The starting design was a nanobody that sat against a mostly helical patch of its target, a DUF7344 domain-containing protein from Halobacteria.

Target: MVGTHELETVLDVCNHKHRRIVLATLADQEQPISINDLTNAIIKYNHHTPPTEAADETVTEVQISLHHLHLPKLAEAGFIRYDLERQVVESTPQLDREESDLSTILAMDSDLPTS

Starting nanobody: EVQLVESGGGVVQPGGSLRLSCAASGFSLSSYNLYWYRQAAGIERELIAAINRAGGAIYVDSVKGRFTISRDNSENTMYLQMNSLRAEDTGLYYCATAPDGFDTDDYDYWGQGTLVTVSS

Structure prediction before any mutation:
Amino acid sequence: MVGTHELETVLDVCNHKHRRIVLATLADQEQPISINDLTNAIIKYNHHTPPTEAADETVTEVQISLHHLHLPKLAEAGFIRYDLERQVVESTPQLDREESDLSTILAMDSDLPTS
Amino acid sequence: EVQLVESGGGVVQPGGSLRLSCAASGFSLSSYNLYWYRQAAGIERELIAAINRAGGAIYVDSVKGRFTISRDNSENTMYLQMNSLRAEDTGLYYCATAPDGFDTDDYDYWGQGTLVTVSS
Repeated sequence: MVGTHELETVLDVCNHKHRRIVLATLADQEQPISINDLTNAIIKYNHHTPPTEAADETVTEVQISLHHLHLPKLAEAGFIRYDLERQVVESTPQLDREESDLSTILAMDSDLPTS
Repeated sequence: EVQLVESGGGVVQPGGSLRLSCAASGFSLSSYNLYWYRQAAGIERELIAAINRAGGAIYVDSVKGRFTISRDNSENTMYLQMNSLRAEDTGLYYCATAPDGFDTDDYDYWGQGTLVTVSS
């Protein structure tokens, strides 16, 4: 269906904290956003570690999950485009249409990126 | 003793209304996001409505416009007003609380459920 997403789709992409951090970062910062910046946000807000202090293994695991699980799932839902050559992500107009529900859902986490 | 207790379920005809309550004892709801789930026979529990600490609410499409979730922190109680009930709304209705997120394994408290039967 062009231009319409059910709340169930929004809830499905939001059922993992890494994806909630990605979506909150896209809402908070100028786009496009680099995969390195998304990696750093996940380390800061999920692992509670300054990105400069993260173990190389942790950084690699987060980047692998972004590339192979989380970004593909967000893209499949139509909420982002990602450019693997440039290593950047940006939101779609479809995601903007879900802003009200997304904002309500993201406010249920106390430790996400904020403006 | 810490618990959530649902009440207000019953038998109603299609088009009718019910108001469910979820009362907390032994802890304060004010620090929590609050959730209503329903479970039809043979199906996993499904989220139907949630309300965050600031009072913002979400509803799945099947209940939007018919159900209203609300919280009253002074009475330590959450409510679900259910209008225009349909046979598909039949099920066991659970309330739940969590400080963060939507991962049901991380939810702090669940009620026992209250049965709603919509029969023609």

All structures, and all gains or losses in binding, were computed rather than measured. Numbering runs sequentially along each chain, with no antibody scheme.

The interface centered on target Met108, which was surrounded by binder Asn33 (CDR1), Ala50 and Asn52 (CDR2), and Phe102 (CDR3). Binder Asn33 and Gly101 also hydrogen-bonded to its backbone. Alongside, binder Ile58 rested on target Thr104 and Ile105, and framework Leu47 on target Leu11. Each variant was made from the best design so far, the parent sequence, and all mutations were in the binder.

The p.Asn33Phe/p.Tyr59Ser variant was predicted to bind far less strongly. It could not be placed reliably on the target. Phenylalanine cannot supply the hydrogen bond that Asn33 made to the target Met108 backbone, a plausible cause. Tyr59 in CDR2 had only grazed target Leu7, but its share of the loss was not isolated.

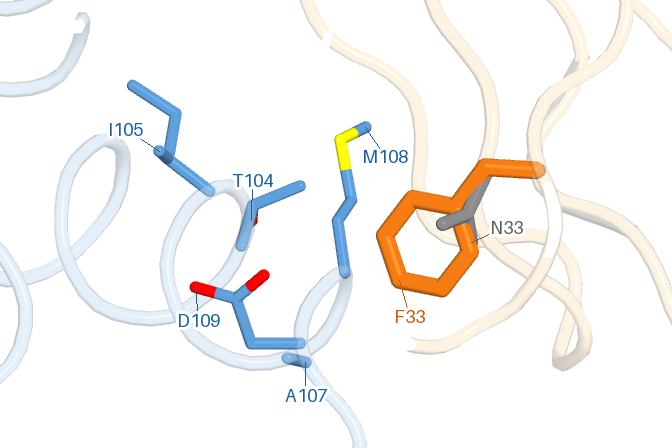
Binder p.Asn33Phe overlaid on the parent pose, with the old side chain gray, the new one orange, and target residues including Met108 and Asp109 blue. Here and below, any dashes link polar atoms that lie close in one sampled model; the text follows the consensus of the predictions, so the two can differ.

The model suggested that p.Asn52His left affinity far lower than before. Asn52 had hydrogen-bonded to the backbone of target Thr104 while lying against target Met108. No dependable pose emerged, but the larger imidazole ring may have been unable to do both jobs in that space.

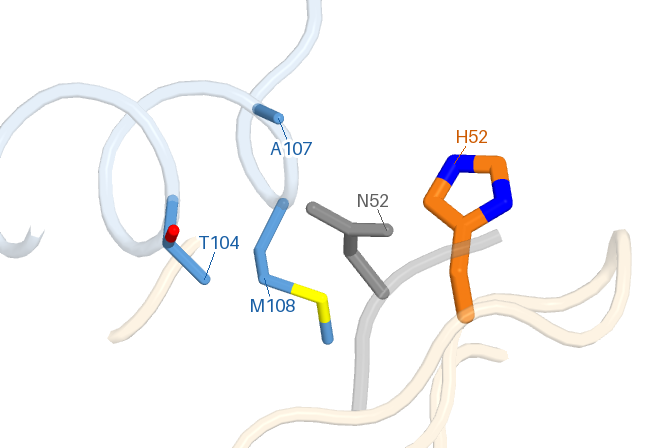
Binder p.Asn52His beside target Thr104, Ala107 and Met108.

For p.Arg53Ser, predicted binding was lower. This CDR2 arginine had only brushed target Ala107 and Met108, and the variant's placement was uncertain, so the contacts explain little. Losing a positive charge near an acidic stretch of the target is one possibility.

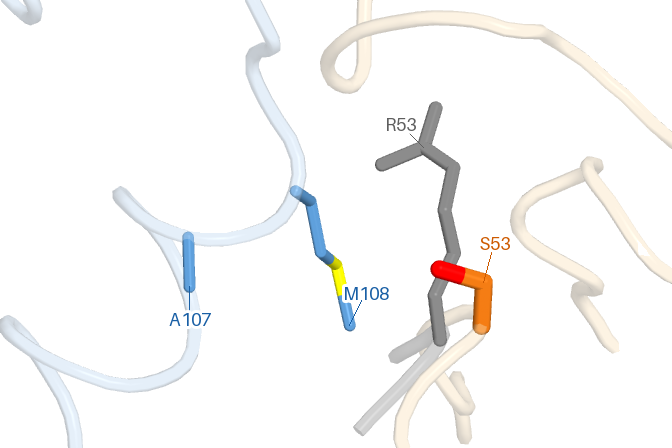
Binder p.Arg53Ser beside target Ala107 and Met108.

The p.Asn33Tyr/p.Ala57Ser variant was expected to bind much less strongly, and its pose was unresolved. Tyrosine can donate a hydrogen bond, but its hydroxyl likely reached too far to replace the Asn33 amide at target Met108. The change at Ala57, a CDR2 residue in faint contact with target Thr104, may also have contributed.

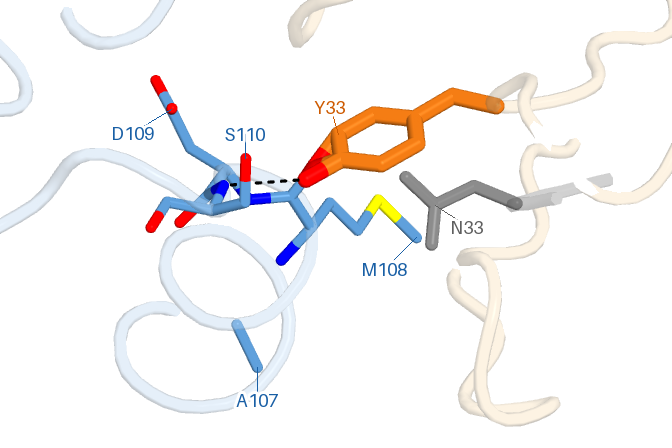
Binder p.Asn33Tyr with target Ala107 through Ser110.

According to the model, p.Asn33Leu/p.Ile58Asn left affinity far lower, with no trustworthy placement. Leucine is close to asparagine in size but has no polar group for the target Met108 backbone. Asn58 made the opposite trade in CDR2, putting an amide where a hydrophobic side chain had covered target Thr104 and Ile105. Either mismatch could have been responsible.

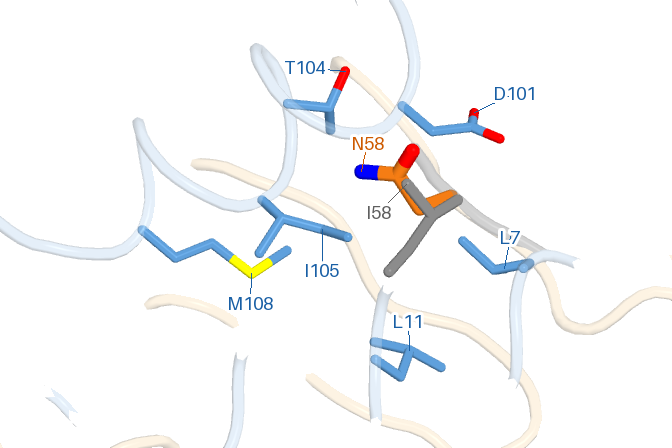
Binder p.Ile58Asn overlaid on the parent pose, near target Asp101, Thr104 and Ile105.

For p.Asn52Asp/p.Asp100Tyr, computed binding was far lower, and the new contacts could not be established. Aspartate lacks the amide donor that Asn52 presumably offered the target Thr104 backbone. In CDR3, tyrosine removed a like-charge pairing with target Asp109, but replaced the short side chain that had hydrogen-bonded to target Ser110. Neither mutation could be blamed alone.

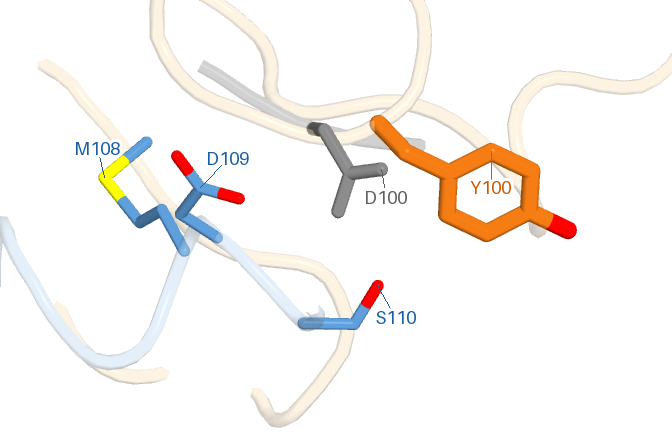
Binder p.Asp100Tyr facing target Met108, Asp109 and Ser110.

The p.Asp100Gly variant was predicted to bind less strongly, and it had no reliable pose. Any relief from repulsion with target Asp109 was apparently outweighed, perhaps because glycine has no side chain for target Ser110 and makes a loop more flexible.

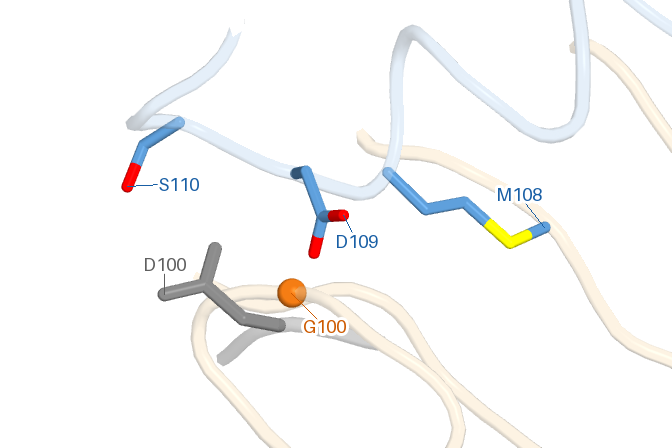
Binder p.Asp100Gly facing target Met108, Asp109 and Ser110.

The model suggested that p.Arg53Asn/p.Asp100Glu left affinity lower than before. Glutamate kept the negative charge near target Asp109 while lengthening the side chain that had reached target Ser110, and Asn53 gave up a positive charge near target Ala107. With the geometry uncertain, both remained possible causes.

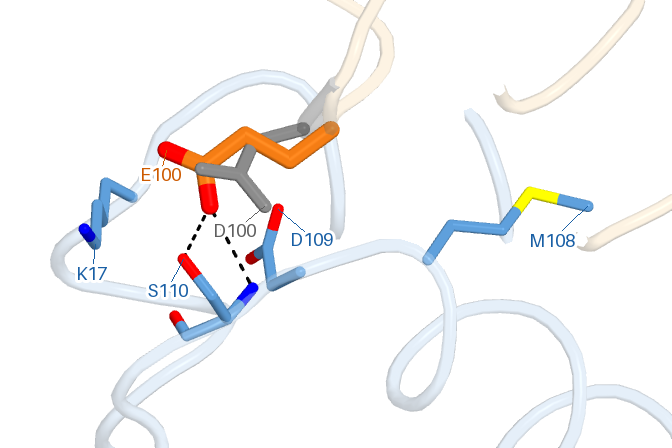
Binder p.Asp100Glu with target Lys17, Met108, Asp109 and Ser110.

For p.Ala98Thr, predicted binding was far higher, and this variant became the parent sequence. Neither residue at this CDR3 position kept a steady contact with the target, and the differences appeared elsewhere. Binder Arg53 gained a hydrogen bond to the target Met108 backbone, binder Ile58 reached target Asp101, and binder Phe102 met target Asn15. The backbone of binder Gly101 lost its bond to target Asp109. The β-branched threonine may have shaped CDR3 so that the whole nanobody seated better.

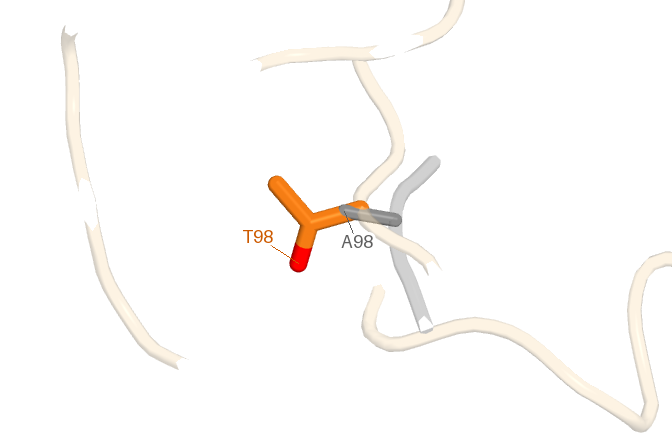
Binder p.Ala98Thr, with no target residue close enough to draw.

The p.Asn33Arg/p.Gly101Tyr variant was computed to bind far less strongly than the new parent sequence. Both original residues had hydrogen-bonded to the target Met108 backbone, Gly101 through its own main chain. Such a close approach likely left little room for bulky replacements, though no credible pose was available to show which mattered.

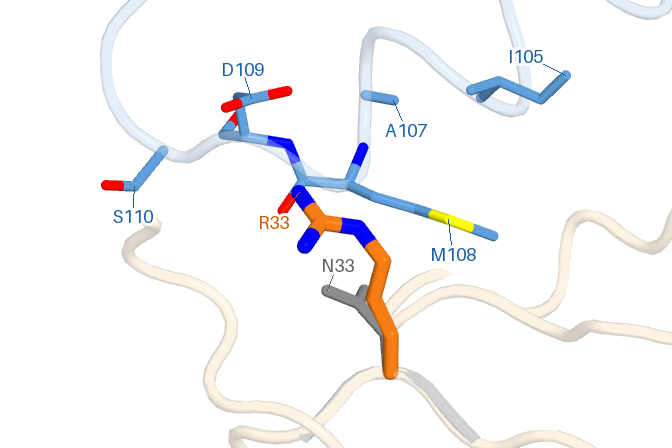
Binder p.Asn33Arg overlaid on the parent pose, near target Ala107 through Ser110.

In the model, p.Asn33Ala left affinity far lower. Alanine still touched target Met108 but could not hydrogen-bond to its backbone, and binder Arg53 lost its bond there too. Binder Ile58 shifted from target Asp101 to Met108, and binder Asp100 stopped resting against target Asp109. Binder Ala50 and Asn52 gained contact with target Met108 and Ala107, respectively. Extra packing apparently could not replace the polar anchoring.

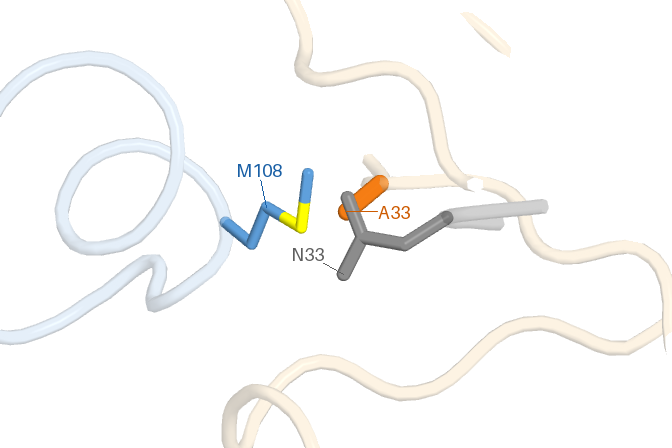
Binder p.Asn33Ala beside target Met108.

For p.Arg53His/p.Asp100His, modelled binding was much lower, and the pose was uncertain. Histidine lacks the reach of Arg53, which now bonded to the target Met108 backbone, and its ring may have fitted poorly where Asp100 met target Ser110. The two effects could not be separated.

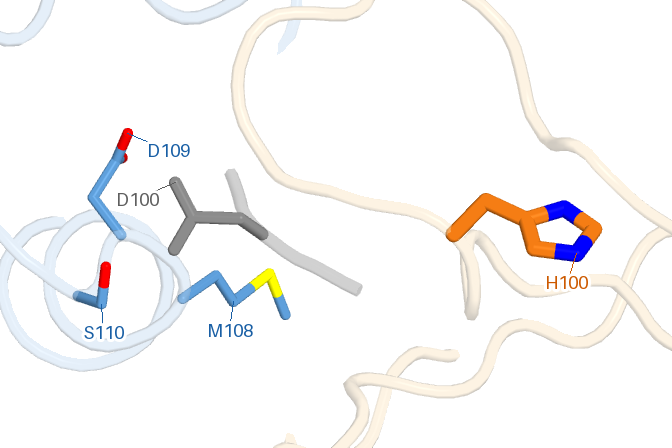
Binder p.Asp100His overlaid on the parent pose, with target Met108, Asp109 and Ser110.

The p.Asp100Ser variant was expected to bind less strongly. Locally it looked reasonable, since serine kept the hydrogen bonds to target Ser110, nestled against it, and removed the like charge beside target Asp109. However, binder Arg53 lost its bond to target Met108, and binder Phe102 and Thr104 lost their packing against target Asn15. Aspartate may therefore have helped hold CDR3 in a shape that served the wider interface.

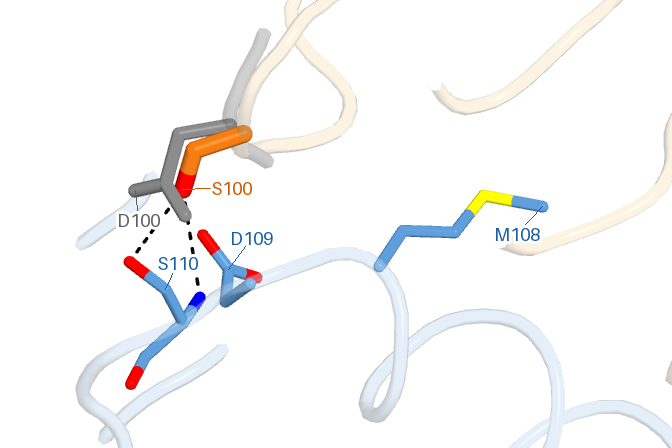
Binder p.Asp100Ser facing target Met108, Asp109 and Ser110.

The model suggested that p.Ile51Leu/p.Phe102Asn left affinity far lower, with no settled placement. Phe102 had contacted target Leu11, Cys14, Asn15, Ile105 and Met108, with its backbone bonded to target Arg20. A small amide would cover that largely nonpolar surface poorly. This seems the likelier cause, as Ile51 in CDR2 only skimmed target Met108, but neither mutation was tried alone.

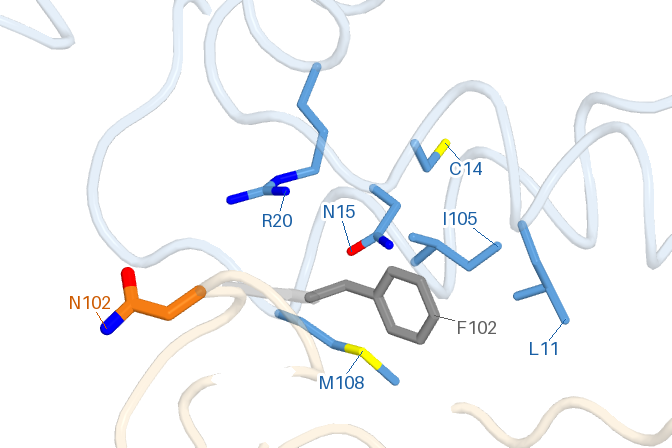
Binder p.Phe102Asn overlaid on the parent pose, among target Leu11, Cys14, Asn15, Arg20, Ile105 and Met108.

For p.Thr104Asn, predicted binding was about steady, and the parent sequence was kept. The binder's Thr104, in CDR3, had lain against target Asn15 and hydrogen-bonded to it through both backbone and side chain, whereas asparagine made only glancing contact. Those bonds may have been worth little because water could replace them.

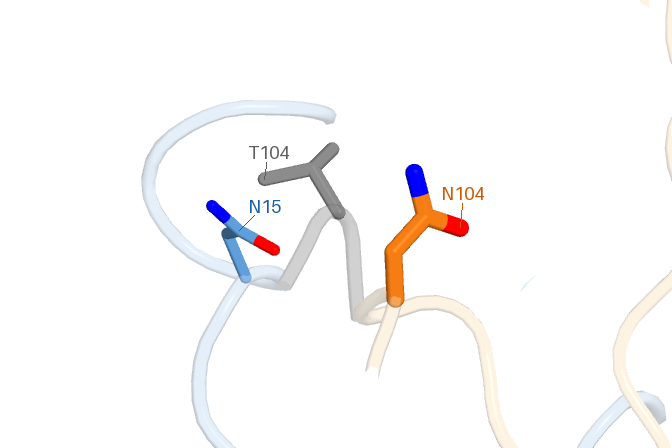
Binder p.Thr104Asn beside target Asn15.

The p.Pro99Ser/p.Tyr107Phe variant was predicted to bind more strongly, and both mutations were kept. Neither CDR3 position had a lasting target contact before or after, and binder Asp100 merely stopped resting against target Asp109, so the contacts do not explain the gain well. Releasing the proline's backbone constraint or removing the tyrosine hydroxyl might have let the loop settle more favorably.

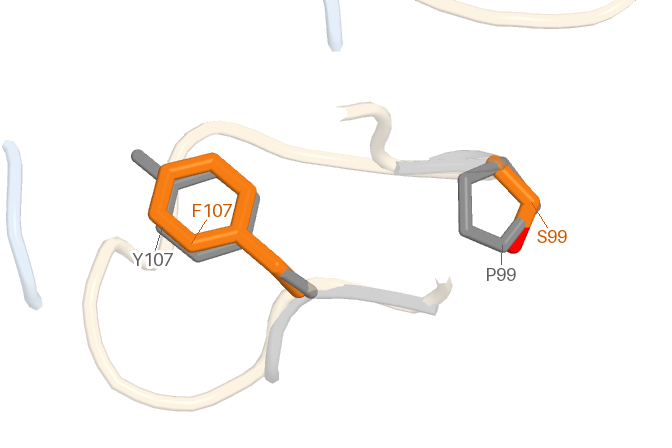
Binder p.Pro99Ser/p.Tyr107Phe, with no target residue close enough to draw.

The best design overall was p.Ala98Thr/p.Pro99Ser/p.Tyr107Phe. It was predicted to bind far better than the start, with moderate confidence in its interface.

Final nanobody: EVQLVESGGGVVQPGGSLRLSCAASGFSLSSYNLYWYRQAAGIERELIAAINRAGGAIYVDSVKGRFTISRDNSENTMYLQMNSLRAEDTGLYYCATTSDGFDTDDFDYWGQGTLVTVSS

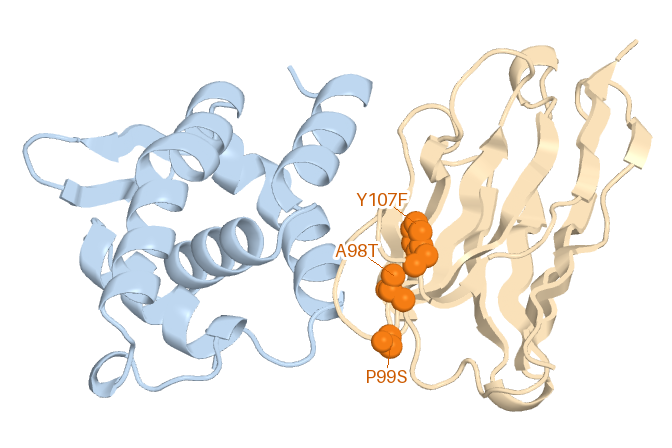
The final complex, with the target pale blue, the binder pale orange, and side chains that differ from the start as orange spheres.

Against this target, the predictions favored a binder that both enclosed the Met108 side chain and hydrogen-bonded to the backbone around it. On the binder, that meant compact amides at Asn33 and Asn52, a long Arg53, a closely approaching Gly101, and Tyr35 alongside the methionine. The binder's hydrophobic cover came from aromatic Phe102 and aliphatic Ile58, Leu47 and Val60, spread over target Leu7, Leu11 and Ile105. Binder Asp100 was preferred at target Ser110 despite the neighboring negative charge. Binder Asp103 formed a salt bridge with target Arg20, though its value was untested, and binder Thr104 tolerated asparagine.

The predictions argued against replacing binder Asn33, Asn52, Arg53 or Asp100, each of which suffered from a single mutation. Bulk at binder position 101 and polar residues at 58 or 102 also looked unfavorable, though only in paired mutations. What the predictions favored was keeping the contact residues and adjusting the CDR3 positions behind them, with threonine at 98 and, together, serine at 99 and phenylalanine at 107.